Student: The target is an RloB family protein from Bacteroidota.

Target sequence: MHLNKPYDEIWCVFDRDPATSNKTGHTAQNFNKAIQLAKKEKIEVAYSNQAFEYWLILHFLDHQGGKFPRTEYNTKLNKSLKPFNCKYDGNSSKIVTTELFDVLESKEPKTNKIHRDLAIIRAEKIYNRLDHSNPANEESSTTIFKLVKRLLKDYP

Starting minibinder: MPNPPNAFVVRIPKPEGKDYWEVILRFLEDEPSPSAQAFIKYLAHLAKKLRERRPGREVTLRVYR

Predicted structure:
Amino acid sequence: MHLNKPYDEIWCVFDRDPATSNKTGHTAQNFNKAIQLAKKEKIEVAYSNQAFEYWLILHFLDHQGGKFPRTEYNTKLNKSLKPFNCKYDGNSSKIVTTELFDVLESKEPKTNKIHRDLAIIRAEKIYNRLDHSNPANEESSTTIFKLVKRLLKDYP
Amino acid sequence: MPNPPNAFVVRIPKPEGKDYWEVILRFLEDEPSPSAQAFIKYLAHLAKKLRERRPGREVTLRVYR
Repeated sequence: MHLNKPYDEIWCVFDRDPATSNKTGHTAQNFNKAIQLAKKEKIEVAYSNQAFEYWLILHFLDHQGGKFPRTEYNTKLNKSLKPFNCKYDGNSSKIVTTELFDVLESKEPKTNKIHRDLAIIRAEKIYNRLDHSNPANEESSTTIFKLVKRLLKDYP
Repeated sequence: MPNPPNAFVVRIPKPEGKDYWEVILRFLEDEPSPSAQAFIKYLAHLAKKLRERRPGREVTLRVYR
């Protein structure tokens, strides 16, 4: 049964994770098709290529886009989390704990800016310099920043 | 209305007269991948924090299959 409520906005959220690339929906073709279908249906998309964990990484690493080996994500993220006495088990449980979330929403010591706001800036800069003709080939990039900005706007 | 494969859906209600923000998660074919489950948990944390900015308003996370 389909949930029908009067909504202003509908967002599809998904990722492309090469570690699961042999499963339905994670092929380059299906990833791009999902984005095109959402566009035709006027549904907003918050995607992450590769994987949701790229959004987490952008909280701490000023990555400039381009390829970022998926096998390095867990190590790089946990190196960034270590000063906060925090870790993320990206190879197994993938639990987003309250402690991890609090770090994501905390201030970076060097800049006094919220890690999440830095992630928004970094993700938006990467997105804006891509042409979007083949999003599956535009690893690494994410549009999760669009959803996060939209949700923050509603709660002044 | 058809949804893209391997996607889950966030719906934001119309602002007129609404007291709540709603994140609606639907799985199209299969159990979500482990990373998609992490994303869902991240959105749940965010919804909880946003509710704290507006005590007395509901922020609801609903999961549908």

Tutor: All structures and binding outcomes here are computer predictions, not measurements.

Student: What does F8V+K49Q do to the binder?

Tutor: Predicted binding is unchanged. In the first strand, Val8 loses the packing and backbone hydrogen bond that Phe8 makes with target Val13. In the helix, Gln49 trades a salt bridge to target Glu105 for a hydrogen bond and removes a positive charge near target Arg116, which may offset the losses. The starting design remains the parent sequence, the one on which mutants are built.

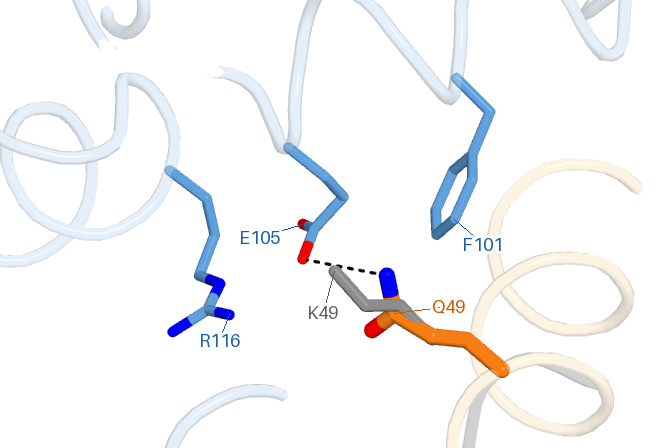
K49Q beside target Phe101, Glu105 and Arg116, with the old side chain gray, the new one orange and target residues blue. In every panel, a dashed line is a polar contact in that particular model; the text counts only contacts that most of the models share.

Student: And Y64F?

Tutor: It is predicted to be harmless, but is not kept. Without its hydroxyl, this third-strand residue no longer rests against target Leu3, so that contact seems dispensable.

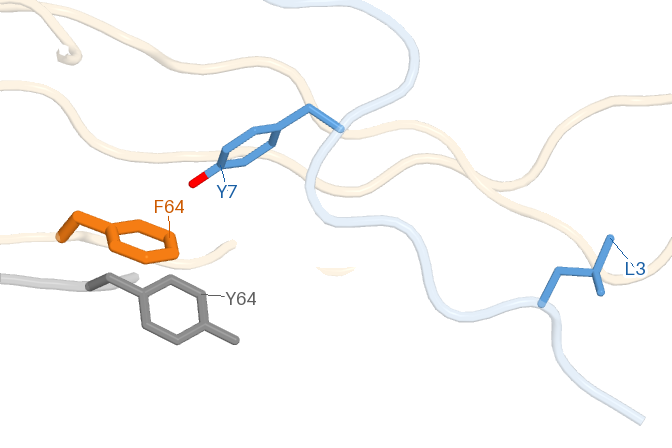
Y64F with target Leu3 and Tyr7.

Student: How does Y20R+P34H fare?

Tutor: It ranks about the same, so the parent sequence stays. Loop position 20 gives up only a glancing contact with target Lys5. In the helix, His34 still lies against target Lys94 and adds a hydrogen bond to the backbone of target Ser92, with no net benefit.

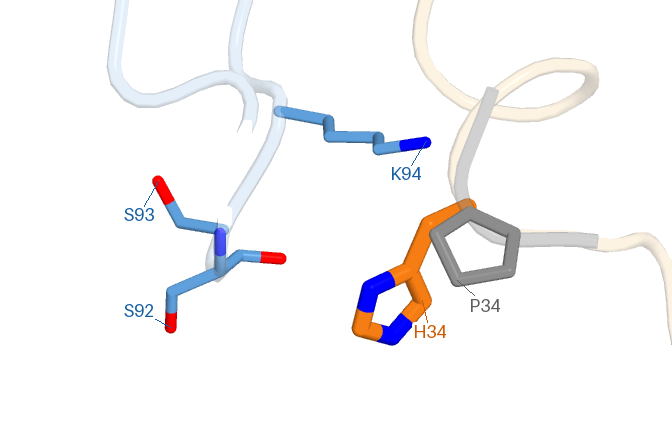
P34H with target Ser92, Ser93 and Lys94.

Student: What about P4A+R11Q+R26Y+L50F?

Tutor: The predicted effect is neutral, and none is adopted. Loop residue Ala4 loses target Cys12 and Ala34, and strand residue Gln11 loses target Tyr7 and Ile10. Tyr26, in the second strand, only grazes the target. The larger Phe50 in the helix adds target Leu152, so gains and losses may cancel.

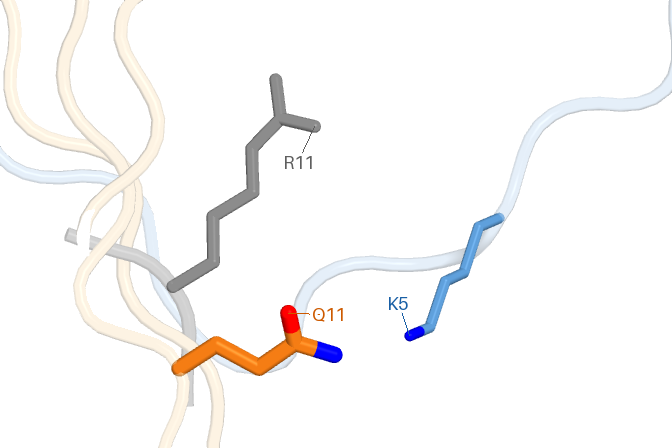
R11Q with target Lys5, the old binder overlaid on the new pose.

Student: What happens with N6W?

Tutor: Predicted binding is unchanged, and Asn6 stays. The large indole gives this loop packing against target Phe14 and Asp15, but binder Ile12 loses its hydrophobic contact with target Leu151.

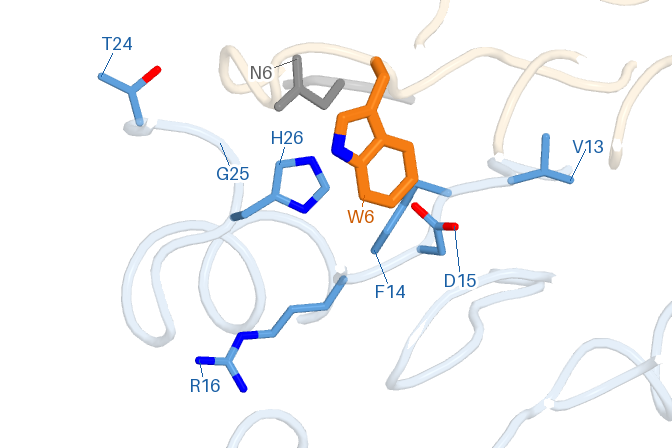
N6W with target residues including Phe14, Asp15 and His26.

Student: And L43F?

Tutor: This mutant ranks level with the parent sequence and is set aside. From the helix, Leu43 meets target Leu147, while phenylalanine also reaches target Val148 and Leu151. The contacts don't explain why the extra packing brings nothing.

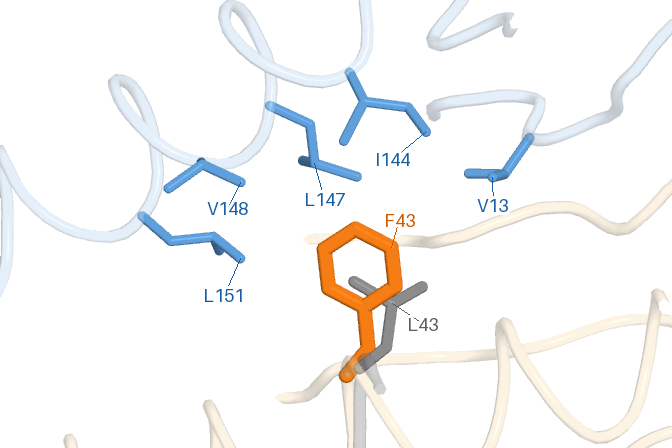
L43F with target residues including Leu147, Val148 and Leu151.

Student: What does V10L+K49T do?

Tutor: It is predicted to be harmless, though neither substitution is kept. Strand position 10 loses its backbone hydrogen bond to target Trp11. The short Thr49 loses the salt bridge to target Glu105 and hardly reaches target Phe101, although relieving repulsion from target Arg116 may compensate.

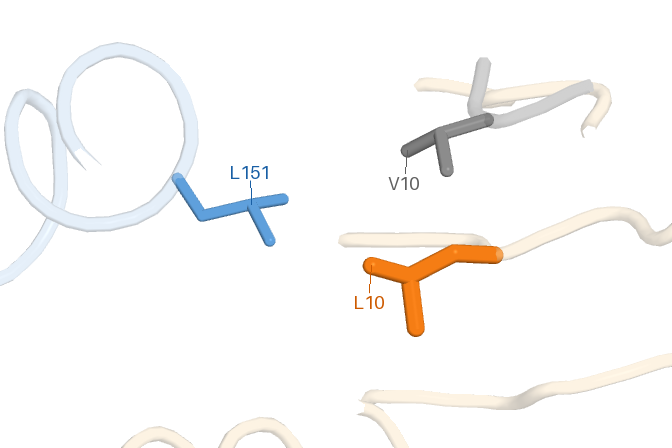
V10L with target Leu151, the old binder overlaid on the new pose.

Student: How about F39L?

Tutor: Predicted binding is unchanged, so Phe39 remains. Leucine at this helix position covers the same target residues, Val13, Phe52 and Ile144, suggesting that this hydrophobic patch does not require an aromatic ring.

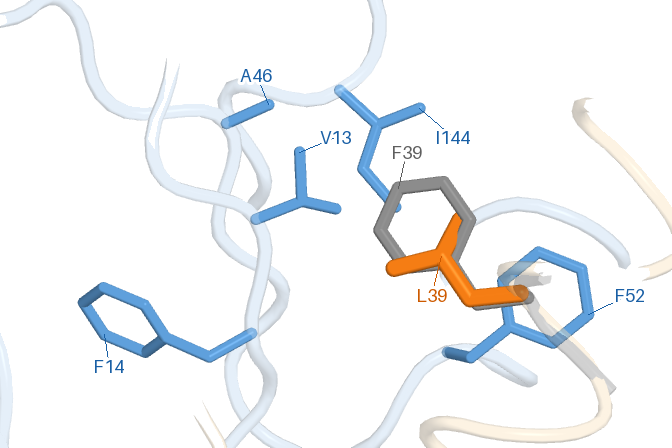
F39L with target residues including Val13, Phe52 and Ile144.

Student: And W21I+S35A?

Tutor: The ranking holds steady, and so does the parent sequence. In the second strand, Ile21 meets target Glu9, whereas tryptophan covers target Leu151 and Tyr155. In the helix, Ala35 lacks the hydroxyl that bonds to target Asp17, Glu53 and Lys94. New contacts, including a hydrogen bond from binder Glu29 to target His26, may make up the difference.

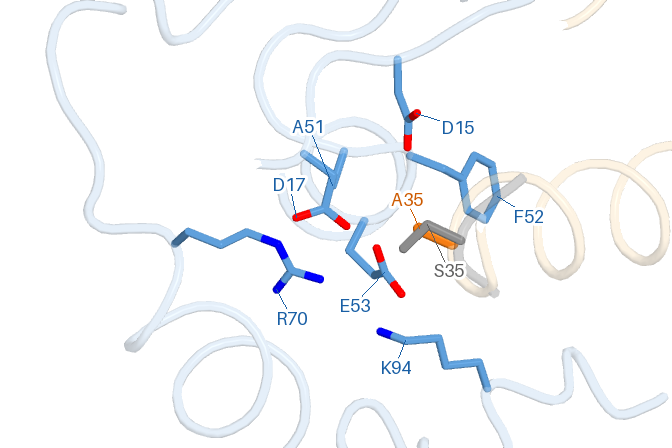
S35A with target residues including Asp17, Glu53 and Lys94.

Student: What about P4F+P34A?

Tutor: Predicted binding is improved, and this becomes the parent sequence. The contacts don't show why: Phe4 loses proline's packing on target Cys12 and Ala34 without finding a stable partner, and binder Ala34 meets target Lys94 just as proline does. Removing prolines may let the backbone settle differently, but neither substitution can be credited alone.

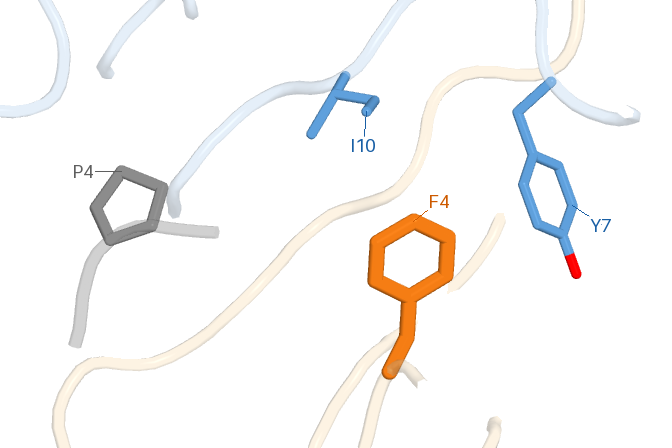
P4F with target Tyr7 and Ile10, the old binder overlaid on the new pose.

Student: How does I24R+E31F+S33M+L50V fare?

Tutor: It ranks worse and is dropped. In the second strand, Arg24 exchanges packing on target Tyr7 for a like charge near target Lys5. The smaller Val50 keeps target Leu151 but loses target Tyr155, and loop residues Phe31 and Met33 add hydrophobic surface with no lasting target contact. The binder also shifts on the target. Repulsion and lost packing are both plausible causes.

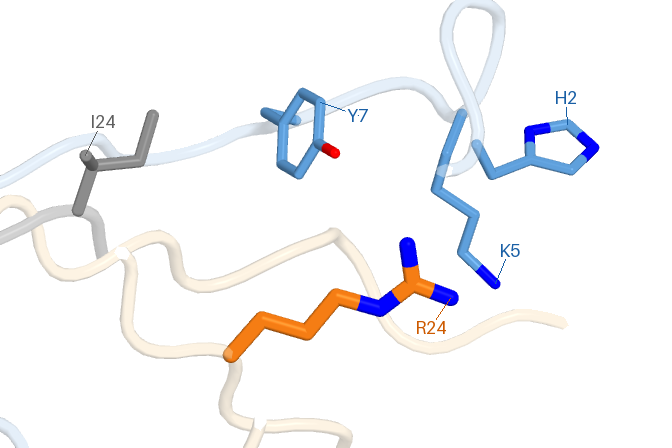
I24R with target His2, Lys5 and Tyr7, the old binder overlaid on the new pose.

Student: And L50I?

Tutor: The predicted effect is neutral, so Leu50 stays. Isoleucine holds target Leu151 and swaps target Tyr155 for Leu152, so losing that tyrosine contact need not be costly in itself.

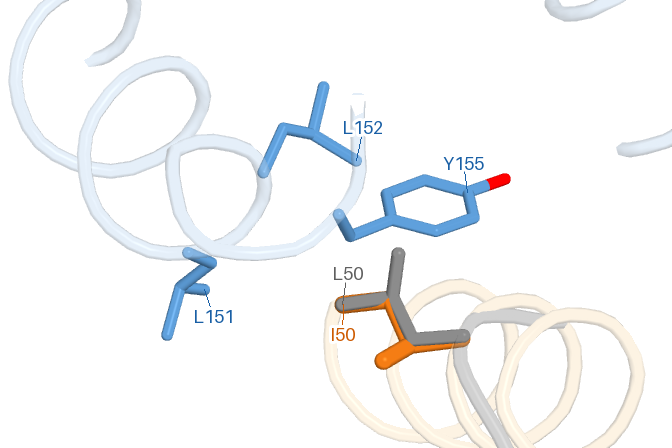
L50I with target Leu151, Leu152 and Tyr155.

Student: What does P13R do?

Tutor: It is predicted to be helpful and joins the parent sequence. Pro13, in the first strand, has no stable target contact, whereas arginine lies against target Asp8. A positive side chain probably suits that acidic neighbor, although no salt bridge is modelled, and replacing proline may also favor a regular strand.

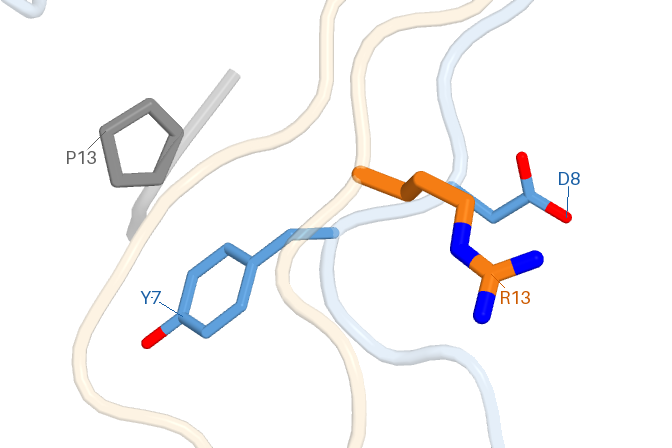
P13R with target Tyr7 and Asp8, the old binder overlaid on the new pose.

Student: What about F4L+F8H+S35N+K41Y?

Tutor: Predicted binding is reduced, and the mutant is discarded. In the current parent sequence, Phe4 nestles among target Phe14, His26, Asn30, Phe31 and Ala34; leucine meets target Cys12 and Leu37 instead. His8 keeps the backbone bond to target Val13 but loses the packing. In the helix, Asn35 adds hydrogen bonds to target Asp17 and Lys94, and Tyr41 adds contact with target Ile95. Losing the phenylalanines may outweigh those gains.

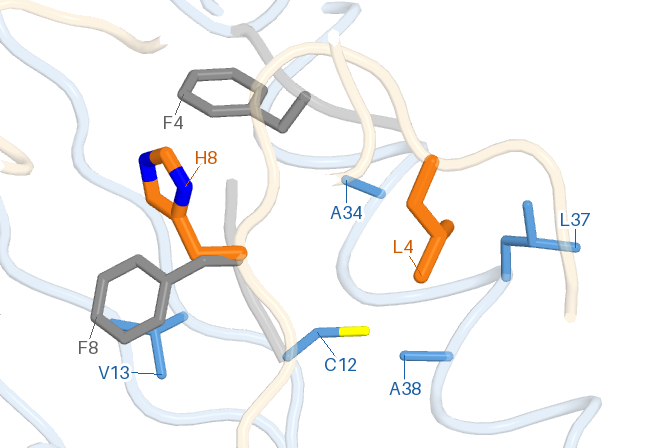
F4L+F8H with target residues including Cys12, Val13 and Leu37, the old binder overlaid on the new pose.

Student: And F4Y+K14Q+A34P+K41P?

Tutor: The predicted effect is negative, so nothing carries forward. Tyr4 retains the ring's packing and adds a hydrogen bond to target His26, while strand residue Gln14 pairs its backbone with target Tyr7. However, Pro34 and Pro41 only brush target Lys94 and Val96, respectively. Proline lacks the amide hydrogen needed within a helix, making Pro41 a likely but unproven cause.

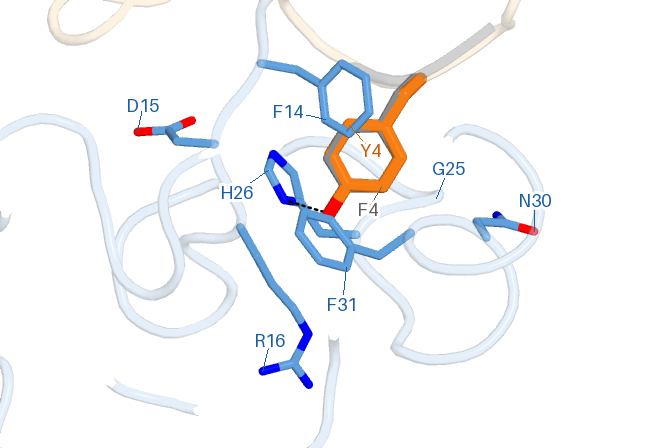
F4Y with target residues including Phe14, His26, Asn30 and Phe31.

Student: How about F4N+F8S+R13E+L46Y?

Tutor: This set is predicted to be harmful, and the parent sequence stands. Asn4 leaves the aromatic cluster for target Gly25, and Ser8 retains only the backbone bond to target Val13. Glu13 loses packing on target Asp8 and may be repelled by it. In the helix, Tyr46 adds contacts with target Glu105 and Leu152. The cost cannot be assigned to any single substitution.

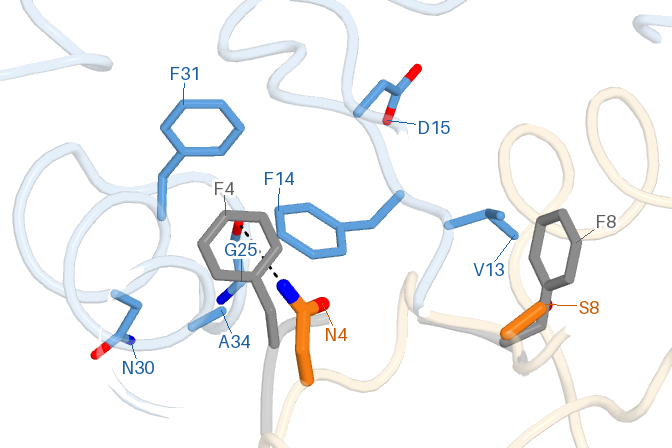
F4N+F8S with target residues including Val13, Phe14, Gly25 and Phe31.

Student: What happens with N6G+E16P+A36Q+I40E?

Tutor: It ranks better and becomes the parent sequence. In the loops, Pro16 gains packing against target Pro6, while Gly6, like asparagine, only skims the target. Helix positions 36 and 40 make no lasting target contact before or after. Elsewhere, binder Phe39 gains target Phe14, and binder Arg54 bonds to the backbone of target Lys153. Altered loop geometry may help, but the contributions cannot be separated.

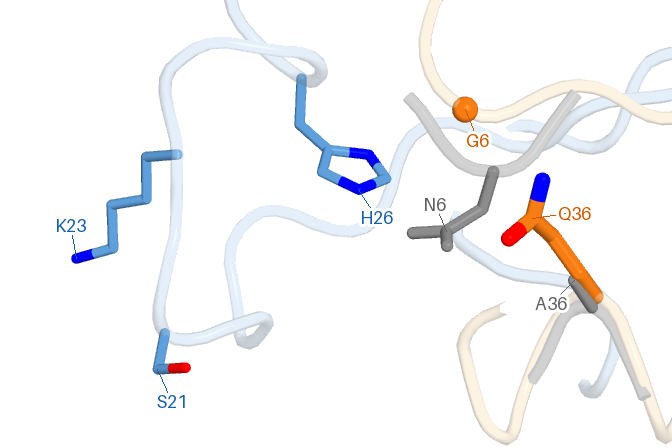
N6G+A36Q with target Ser21, Lys23 and His26.

Student: Which design is best overall?

Tutor: That mutant, which carries P4F+N6G+P13R+E16P+P34A+A36Q+I40E. It ranks far better than the start, and its interface is predicted with confidence.

Its sequence: MPNFPGAFVVRIRKPPGKDYWEVILRFLEDEPSASQQAFEKYLAHLAKKLRERRPGREVTLRVYR

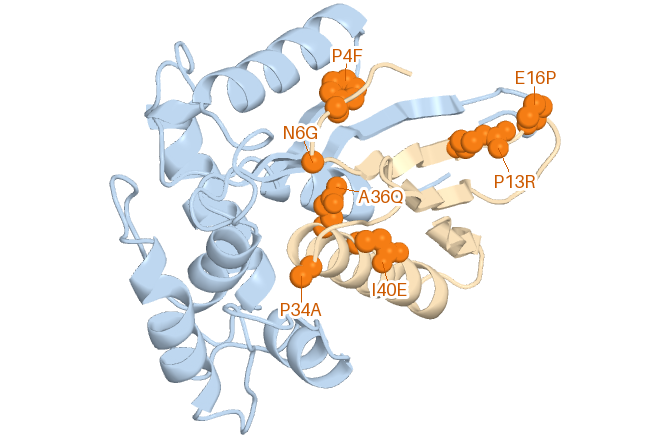
The final complex, with the target pale blue, the binder pale orange and side chains that differ from the start as orange spheres.

Student: So what does this target want from a binder?

Tutor: The predictions favor a paired strand beside a helix with a hydrophobic face. Binder Phe8, Val10, Ile12 and Lys14 make backbone hydrogen bonds with target Val13, Trp11, Glu9 and Tyr7, respectively. Arginine at binder position 13, beside target Asp8, is the only substitution predicted to help on its own.

On the helix, Phe39, Tyr42, Leu43, Leu46 and Leu50 cover the target's nonpolar surface around Phe52, Phe101, Leu147 and Leu151. Positions 39, 43 and 50 tolerate other sizeable hydrophobic side chains, but extra bulk at 43 or 50 shows no predicted gain. Binder Ser35, Tyr42 and His45 add hydrogen bonds to target Asp15, Trp55 and the Val96 backbone.

In the loops, the best design has Pro16 against target Pro6, and Phe4 on a hydrophobic patch around target Cys12 and Leu37, although that ring's partners vary between models.

The predictions disfavor proline within the helix at 41, positive charge at 24 near target Lys5, negative charge at 13, and replacing Phe4 and Phe8 together with smaller or more polar residues. Each of these warnings is an inference from mutants carrying several substitutions.